Student: The target is acyl carrier protein from Gammaproteobacteria: MPDYQTCVDYILRVLESHNRGTRPLGEATDLVADIGLSSLQVMELIEKLEDHFDISIPLNILPDITTIGDLAARLRDLDG

The starting antibody Fv is: VH: QVQLQQSGADLVRPGASVKLSCTASGFNSLSNLMHWVKQRPEQGLEWIGRIDTDDGSTKYAPKFQDKATLTADTSSNTAYLQLSSLTSEDTAVYYCGRNTFIHSWGQGTTLTVSS VL: DIVMTQSQKLMSTSVGDRVSITCKASQIDEHPEAWYQQKPGQSPKPLIYLASIRYTGVPDRFTGSGSGTDFTLTINNVQSDDLADYFCLQKEGRLKTFGAGTKLELK

Structure prediction before any mutation:
């Protein structure tokens, strides 16, 4: 059961190695518009989160996810 | 683009163990998930499991939980599939595949288990 | 009890035809992930991901669709080069499950 901040911190850690931009990443950062992730890369992030937290993420939440914070909130709300 | 090079064909006896390898080159991935897939002659594809080569975490299909062991060497970008207590049912082509939708595939390794 | 079914094991067709290959999951909350083409002696080739998105280089005549438990790969204007086995893949929790496969051949 990851809390919101634990999710944010891990997502940020994963994305720092991919961050080509000059701006800091934060929970308001847009996964596509600000970071430039493709649909495939968003799904790669999702599977990495599943493995790290030992959880299953339903793919039907994807339309609701825009920012790092959106993803973290959905992860927090997934009870295992 | 990711390229996956698998170890060569192997012929082994029943009861033995074997360790198959898959080396990745060409990066552009947020995660380093490596999947393993079995295909017996004239049969479909079976997902064995996956390993995150960054931290070694694994997930196995229940059928393979006592048959397969996935490991990785991050320094060489190599994933391994170890198969134990081999029987004729383990004769198959084994593929490695990269990332969420398994969109990059190795060339396959043919394993033959024969007395 | 989760069962991934491709009920058309063998389909005979002619060049120019429209063919639909169906893959059905046993549970509504499972997600179609991909479709693959496989020719004899070759590794599977990815065609479609996220039920409906073509990989770069895949011809427009390949289309994917699906909702709920029904996932369909449609091949319009079948070419001789399309003769192959086709497999679906779906996500089941943290597991992956392939369909049994459909062989497409000429009449």
């Amino acid at each position: 059961m990851p809390d919101y901040q634990t999710c944010v911190d891990y997502i940020l850690r994963v994305l720092e190695s991919h961050n080509r931009g000059t701006r800091p990443l934060g929970e308001a950062t847009d996964l596509v518009a600000d970071i430039g992730l493709s649909s495939l890369q968003v799904m790669e992030l999702i599977e990495k989160l599943e493995d790290h937290f030992d959880i299953s993420i339903p793919l039907n939440i994807l339309p609701d996810i825009t920012t790092i914070g959106d993803l973290a909130a959905r992860l927090r709300d997934l009870d295992g | 683009q990711v390229q996956l090079q698998q170890s060569g064909a192997d012929l082994v006896r029943p009861g033995a163990s074997v360790k198959l390898s898959c080396t990745a080159s060409g990066f552009n991935s947020l995660s380093n998930l490596m999947h393993w897939v079995k295909q017996r002659p004239e049969q479909g594809l079976e997902w064995i499991g996956r390993i995150d080569t960054d931290d070694g975490s694994t997930k196995y299909a229940p059928k393979f939980q006592d048959k397969a062991t996935l490991t990785a060497d991050t320094s060489s970008n190599t994933a391994y599939l170890q198969l134990s207590s081999l029987t004729s049912e383990d004769t198959a082509v084994y593929y490695c595949g990269r990332n969420t939708f398994i969109h990059s595939w190795g060339q396959g390794t043919t394993l033959t288990v024969s007395s | 009890d989760i069962v991934m079914t491709q009920s058309q094991k063998l389909m005979s067709t002619s060049v120019g035809d429209r063919v639909s290959i169906t893959c059905k999951a046993s549970q509504i909350d499972e997600h179609p992930e991909a479709w693959y083409q496989q020719k004899p002696g070759q590794s599977p080739k990815p065609l479609i991901y996220l039920a409906s998105i073509r990989y770069t280089g895949v011809p427009d005549r390949f289309t994917g669709s699906g909702s709920g438990t029904d996932f369909t790969l449609t091949i319009n204007n079948v070419q001789s080069d399309d003769l192959a086995d086709y497999f679906c893949l779906q996500k089941e929790g943290r597991l992956k499950t392939f369909g049994a496969g459909t062989k497409l051949e000429l009449k």

Tutor: Every structure and binding effect here is a prediction, presumably a reasonable guess, but not a measurement.

Student: With each chain numbered sequentially, the first trial is heavy S31D, in CDR-H1. What happens?

Tutor: Predicted binding stays about the same, so the starting design remains the current lead. Aspartate rests against target E44 as serine does, but brings like charges together, apparently at little cost.

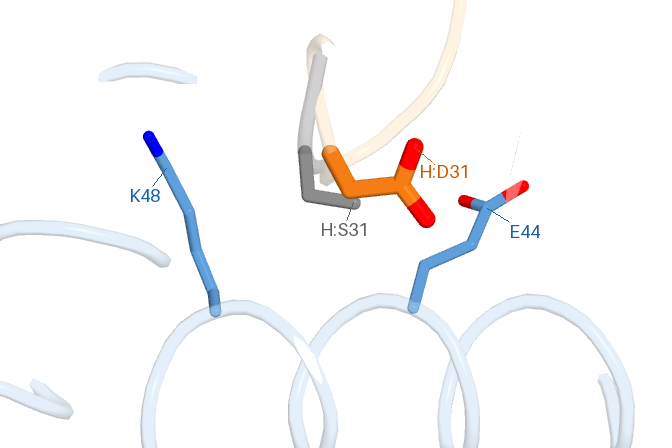
Heavy S31D is shown with target E44 and K48, the old side chain in gray, the new one in orange and target residues in blue. Dashes in these pictures mark polar contacts in a single prediction; a bond that most other predictions lack is treated as absent in the text.

Student: What about heavy T100N + light R94Q, in CDR-H3 and CDR-L3?

Tutor: The pair is expected to make little difference and is not kept. Heavy N100 retains threonine's contacts with target M43 and E47. Light Q94 gives up arginine's salt bridges to target D51 and D54, but hydrogen-bonds to D54 and the I55 backbone, which may compensate.

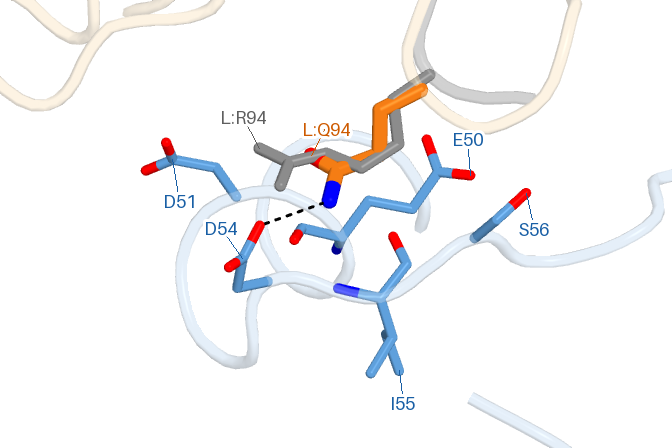
Light R94Q is shown with target E50, D51, D54, I55 and S56.

Student: And light G93Y, in CDR-L3?

Tutor: It is about level by the score, so the lead stands. Glycine only grazes target E50 and S56, and tyrosine finds no steady partner for its large ring.

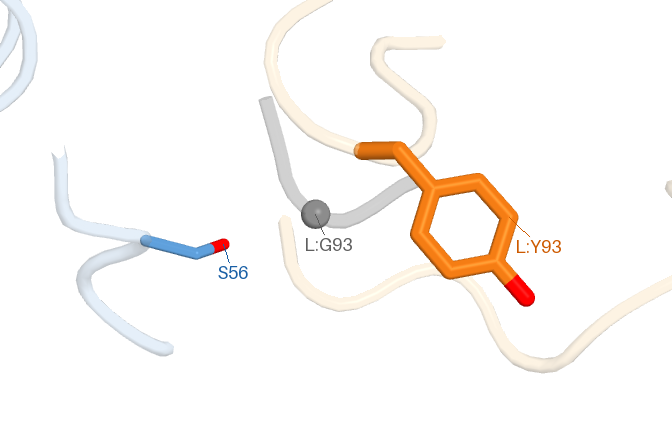
Light G93Y is shown with target S56.

Student: How does heavy L33I, in CDR-H1, fare?

Tutor: It is predicted to boost binding and becomes the current lead. Leucine lies against target E47, while isoleucine also reaches K48. Nearby, heavy H35 gains a hydrogen bond to target E47. Branching closer to the backbone may fit this helix surface better.

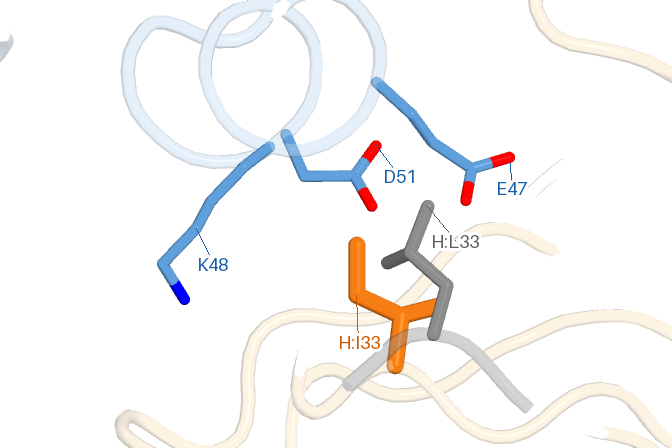
Heavy L33I is shown with target E47, K48 and D51.

Student: What does heavy D55R do in CDR-H2?

Tutor: Expected binding hardly moves, and it is not kept. Aspartate only brushes target H52, whereas arginine forms a salt bridge with target D51. However, light K96 loses its bridge to target E47, possibly cancelling the gain.

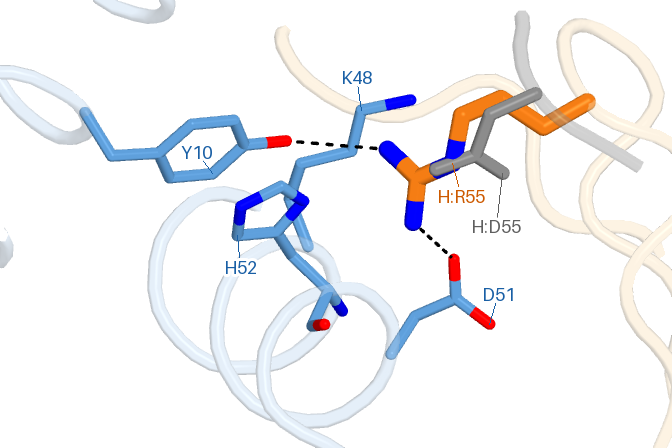
Heavy D55R is shown with target Y10, K48, D51 and H52.

Student: And heavy S31L + heavy D54T, in CDR-H1 and CDR-H2?

Tutor: That is a poorer predicted binder, so it is dropped. Leucine covers target E44 and K48, where serine makes little contact, but threonine cannot keep aspartate's salt bridge to K48. Light K96 also loses its bridge to target E47. Lost charge pairing may outweigh the added packing, though neither mutation is tested alone.

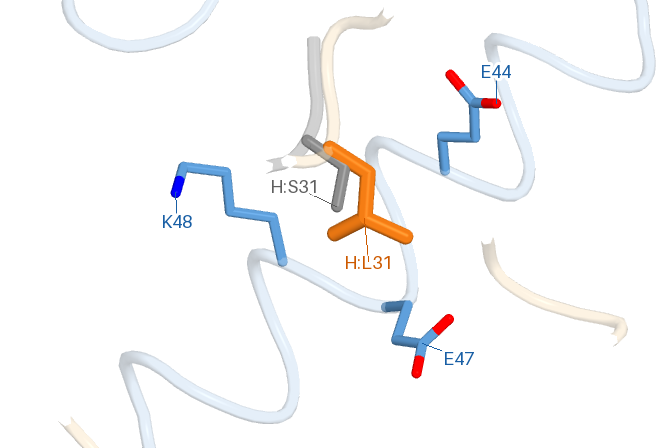
Heavy S31L is shown with target E44, E47 and K48.

Student: What comes of heavy D52N + light G93T, in CDR-H2 and CDR-L3?

Tutor: Together they are expected to hurt, and the lead stays. Heavy N52 exchanges a salt bridge with target K48 for a hydrogen bond to D51, while light T93 settles against target S56, which glycine hardly reaches. Heavy R50 also loses its bridge to target E47. The blame cannot be assigned to either mutation.

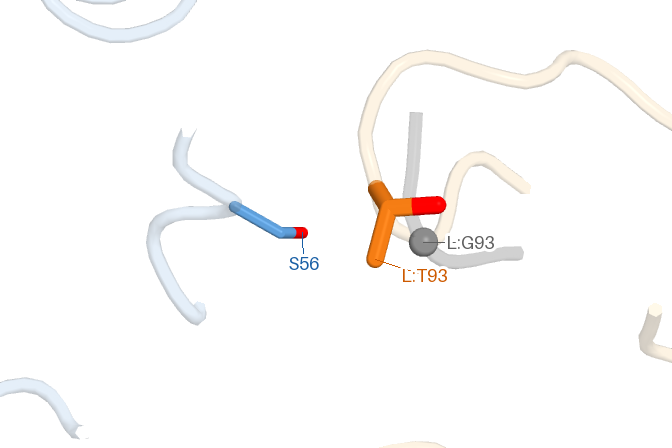
Light G93T is shown with target S56, the old binder laid onto the new pose.

Student: What about heavy T100K?

Tutor: It is a comparable predicted binder and is not adopted. Lysine keeps threonine's packing against target M43 and E47, leaves E44, and extends to L59 and a salt bridge with E50. Heavy R50 loses its bridge to target E47, so this may be an even trade.

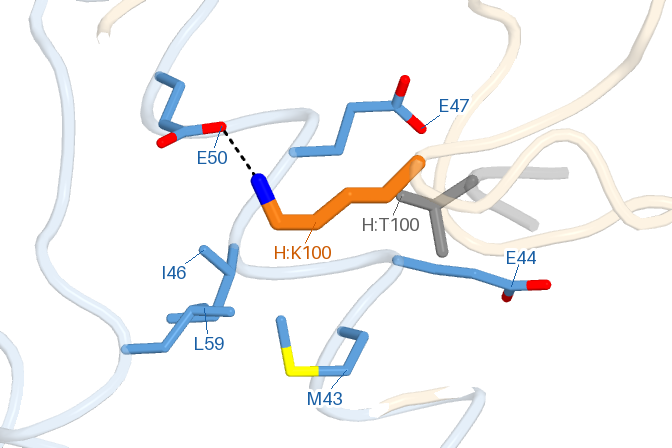
Heavy T100K is shown with target M43, E44, I46, E47, E50 and L59.

Student: And heavy D52S?

Tutor: No real change in binding is predicted, so aspartate stays. Serine loses the salt bridge to target K48 and only skims D51, while heavy S31 gains a hydrogen bond to target E47. That bridge seems dispensable here, so its loss alone probably does not explain the result for heavy D52N + light G93T.

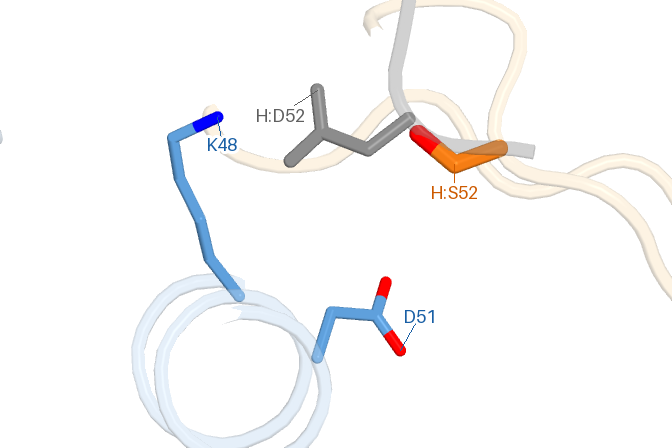
Heavy D52S is shown with target K48 and D51.

Student: How about heavy L30Y + light K91H, in CDR-H1 and CDR-L3?

Tutor: This design is inferior by the score and is set aside. Tyrosine occupies leucine's patch of target L15, H18, L37 and Q41, but the backbone hydrogen bond to target E44 disappears. Histidine loses lysine's salt bridge to target E50 and its contact with L59. Either mutation could be responsible.

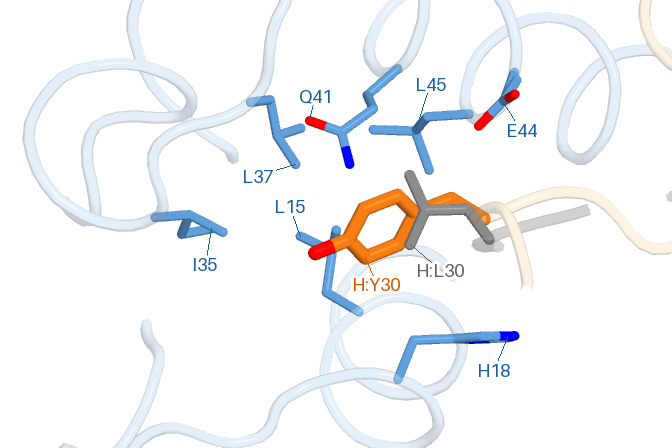
Heavy L30Y is shown with target residues including L15, H18, L37, Q41 and E44.

Student: And heavy L30H + light R94H?

Tutor: It is expected to be a far weaker binder and is discarded. The prediction cannot place it reliably, so there are no new contacts to interpret. Histidine is more polar than leucine and usually lacks arginine's charge, so it may suit neither the partly hydrophobic patch around target L15 and L37 nor the acidic D51 and D54.

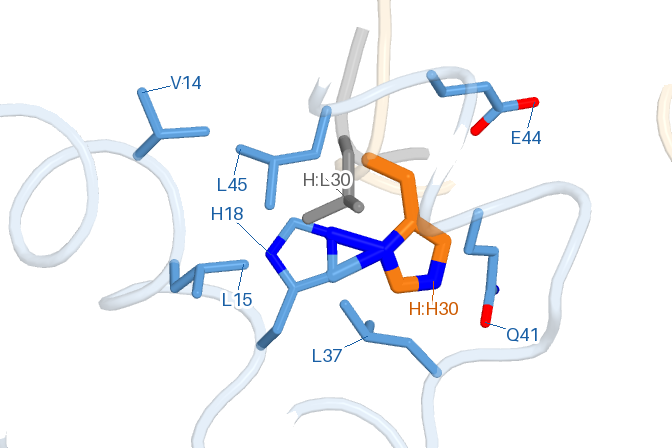
Heavy L30H is shown with target residues including L15, H18, L37, Q41 and E44.

Student: What happens with heavy I33N + heavy S57K, in CDR-H1 and CDR-H2?

Tutor: The pair is expected to help, giving a new current lead. Asparagine replaces isoleucine's packing against target E47 and K48 with a hydrogen bond to E47. Lysine lies against target H52, whereas serine only grazes D51. An amide donor and a positive charge plausibly suit this acidic area, but their contributions cannot be separated. The gain comes despite heavy D54 losing its bridge to target K48.

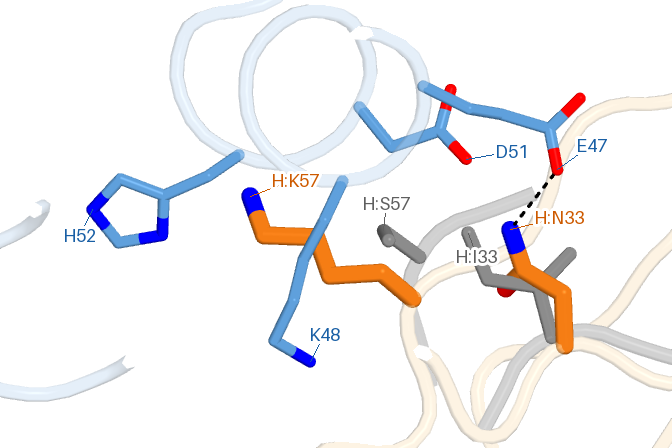
Heavy I33N + heavy S57K is shown with target E47, K48, D51 and H52.

Student: What does heavy T100R do on that lead?

Tutor: It is predicted to diminish binding sharply, so threonine stays. Arginine gains a salt bridge to target E50 and loses contact with E44, while heavy R50 lets go of target E47. Lysine makes much the same trade without penalty on the earlier lead, so the contacts do not explain this drop. Arginine's bulkier tip or the changed neighbors might matter.

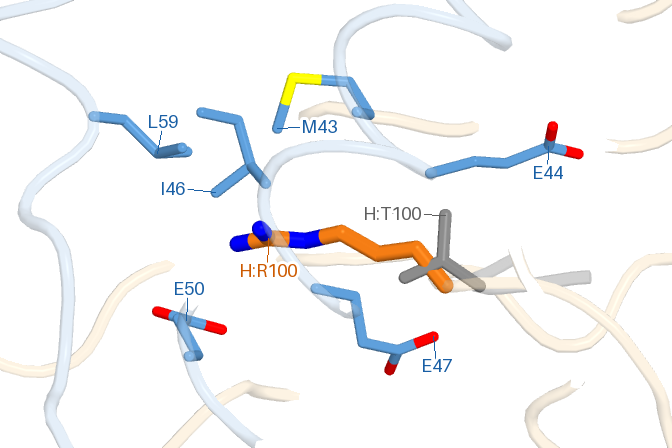
Heavy T100R is shown with target M43, E44, I46, E47, E50 and L59.

Student: And heavy D55E?

Tutor: It is a better predicted binder and takes over as the current lead. Aspartate scarcely reaches target Y10. Glutamate, one methylene longer, packs and hydrogen-bonds with target Y10 and H52 and forms salt bridges with R13 and K48. Since arginine here brings no gain on an earlier lead, reach combined with negative charge probably matters. Heavy L30 meanwhile slips away from target L15 and L37.

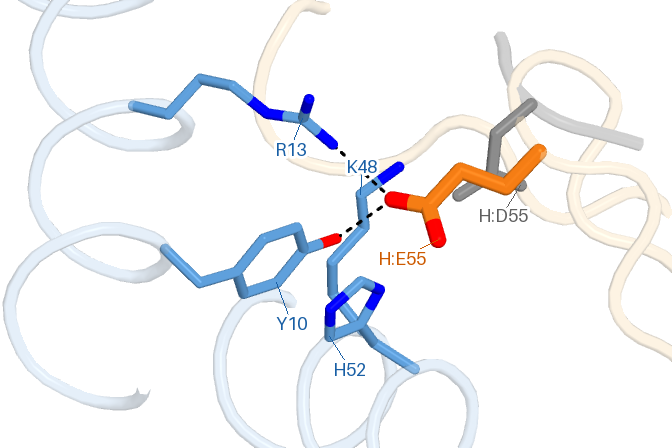
Heavy D55E is shown with target Y10, R13, K48 and H52.

Student: How does heavy S31D fare in this setting?

Tutor: Again it is expected neither to help nor to hurt, and serine stays. Both residues rest against target E44, and aspartate adds no new partner.

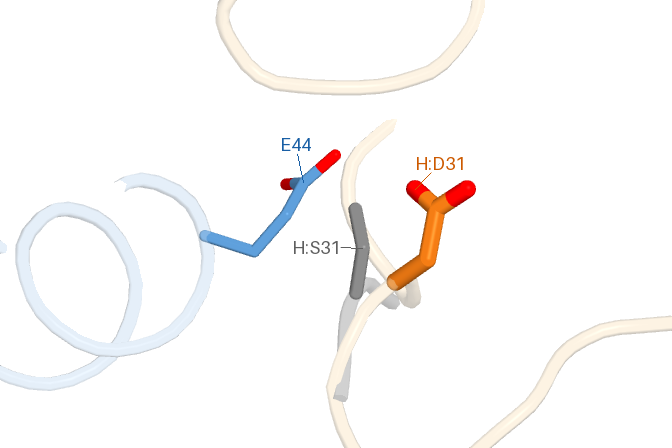
Heavy S31D is shown with target E44.

Student: Which design is best overall?

Tutor: The current lead, carrying heavy L33N + heavy D55E + heavy S57K relative to the start. It is expected to be a far stronger binder than the starting design, with moderate confidence in its modelled interface. Its sequence is: VH: QVQLQQSGADLVRPGASVKLSCTASGFNSLSNNMHWVKQRPEQGLEWIGRIDTDEGKTKYAPKFQDKATLTADTSSNTAYLQLSSLTSEDTAVYYCGRNTFIHSWGQGTTLTVSS VL: DIVMTQSQKLMSTSVGDRVSITCKASQIDEHPEAWYQQKPGQSPKPLIYLASIRYTGVPDRFTGSGSGTDFTLTINNVQSDDLADYFCLQKEGRLKTFGAGTKLELK

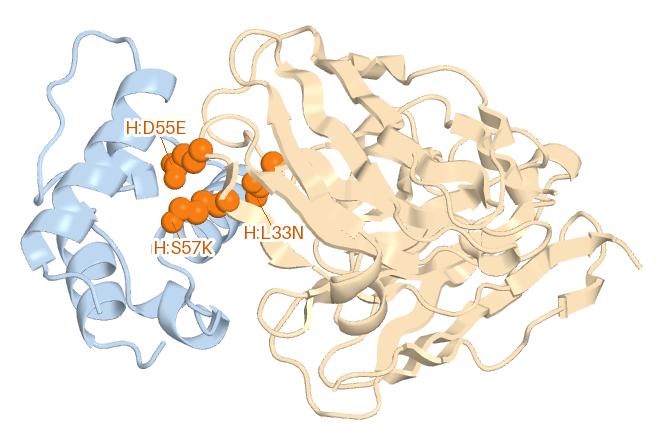
The final complex is shown with the target pale blue, the binder pale orange and side chains that differ from the start as orange spheres.

Student: What does this target want from a binder?

Tutor: The predictions favor hydrogen-bond donors and positive charges along its acidic face. Heavy N33, H35 and R50 and light K96 meet target E47, and heavy N99 meets target E44. Light K91 and R94 cover target E50, D51 and D54, with heavy K57 beside target D51 and H52. Target R13 and K48 offer the opposite charge, and there the longer acid, glutamate, is favored at heavy position 55.

Nonpolar contact comes from heavy F101 and light Y49 around target L40, light P32 on target M43 and L59, and heavy L30 against target H18 and Q41, though none is mutated alone. Compact threonine suffices at heavy position 100.

The predictions argue against arginine at that position, and against heavy L30Y + light K91H and especially heavy L30H + light R94H. They also disfavor heavy S31L + heavy D54T and heavy D52N + light G93T, again only as pairs. A new salt bridge is not enough in itself, so check which existing contacts are lost along the way.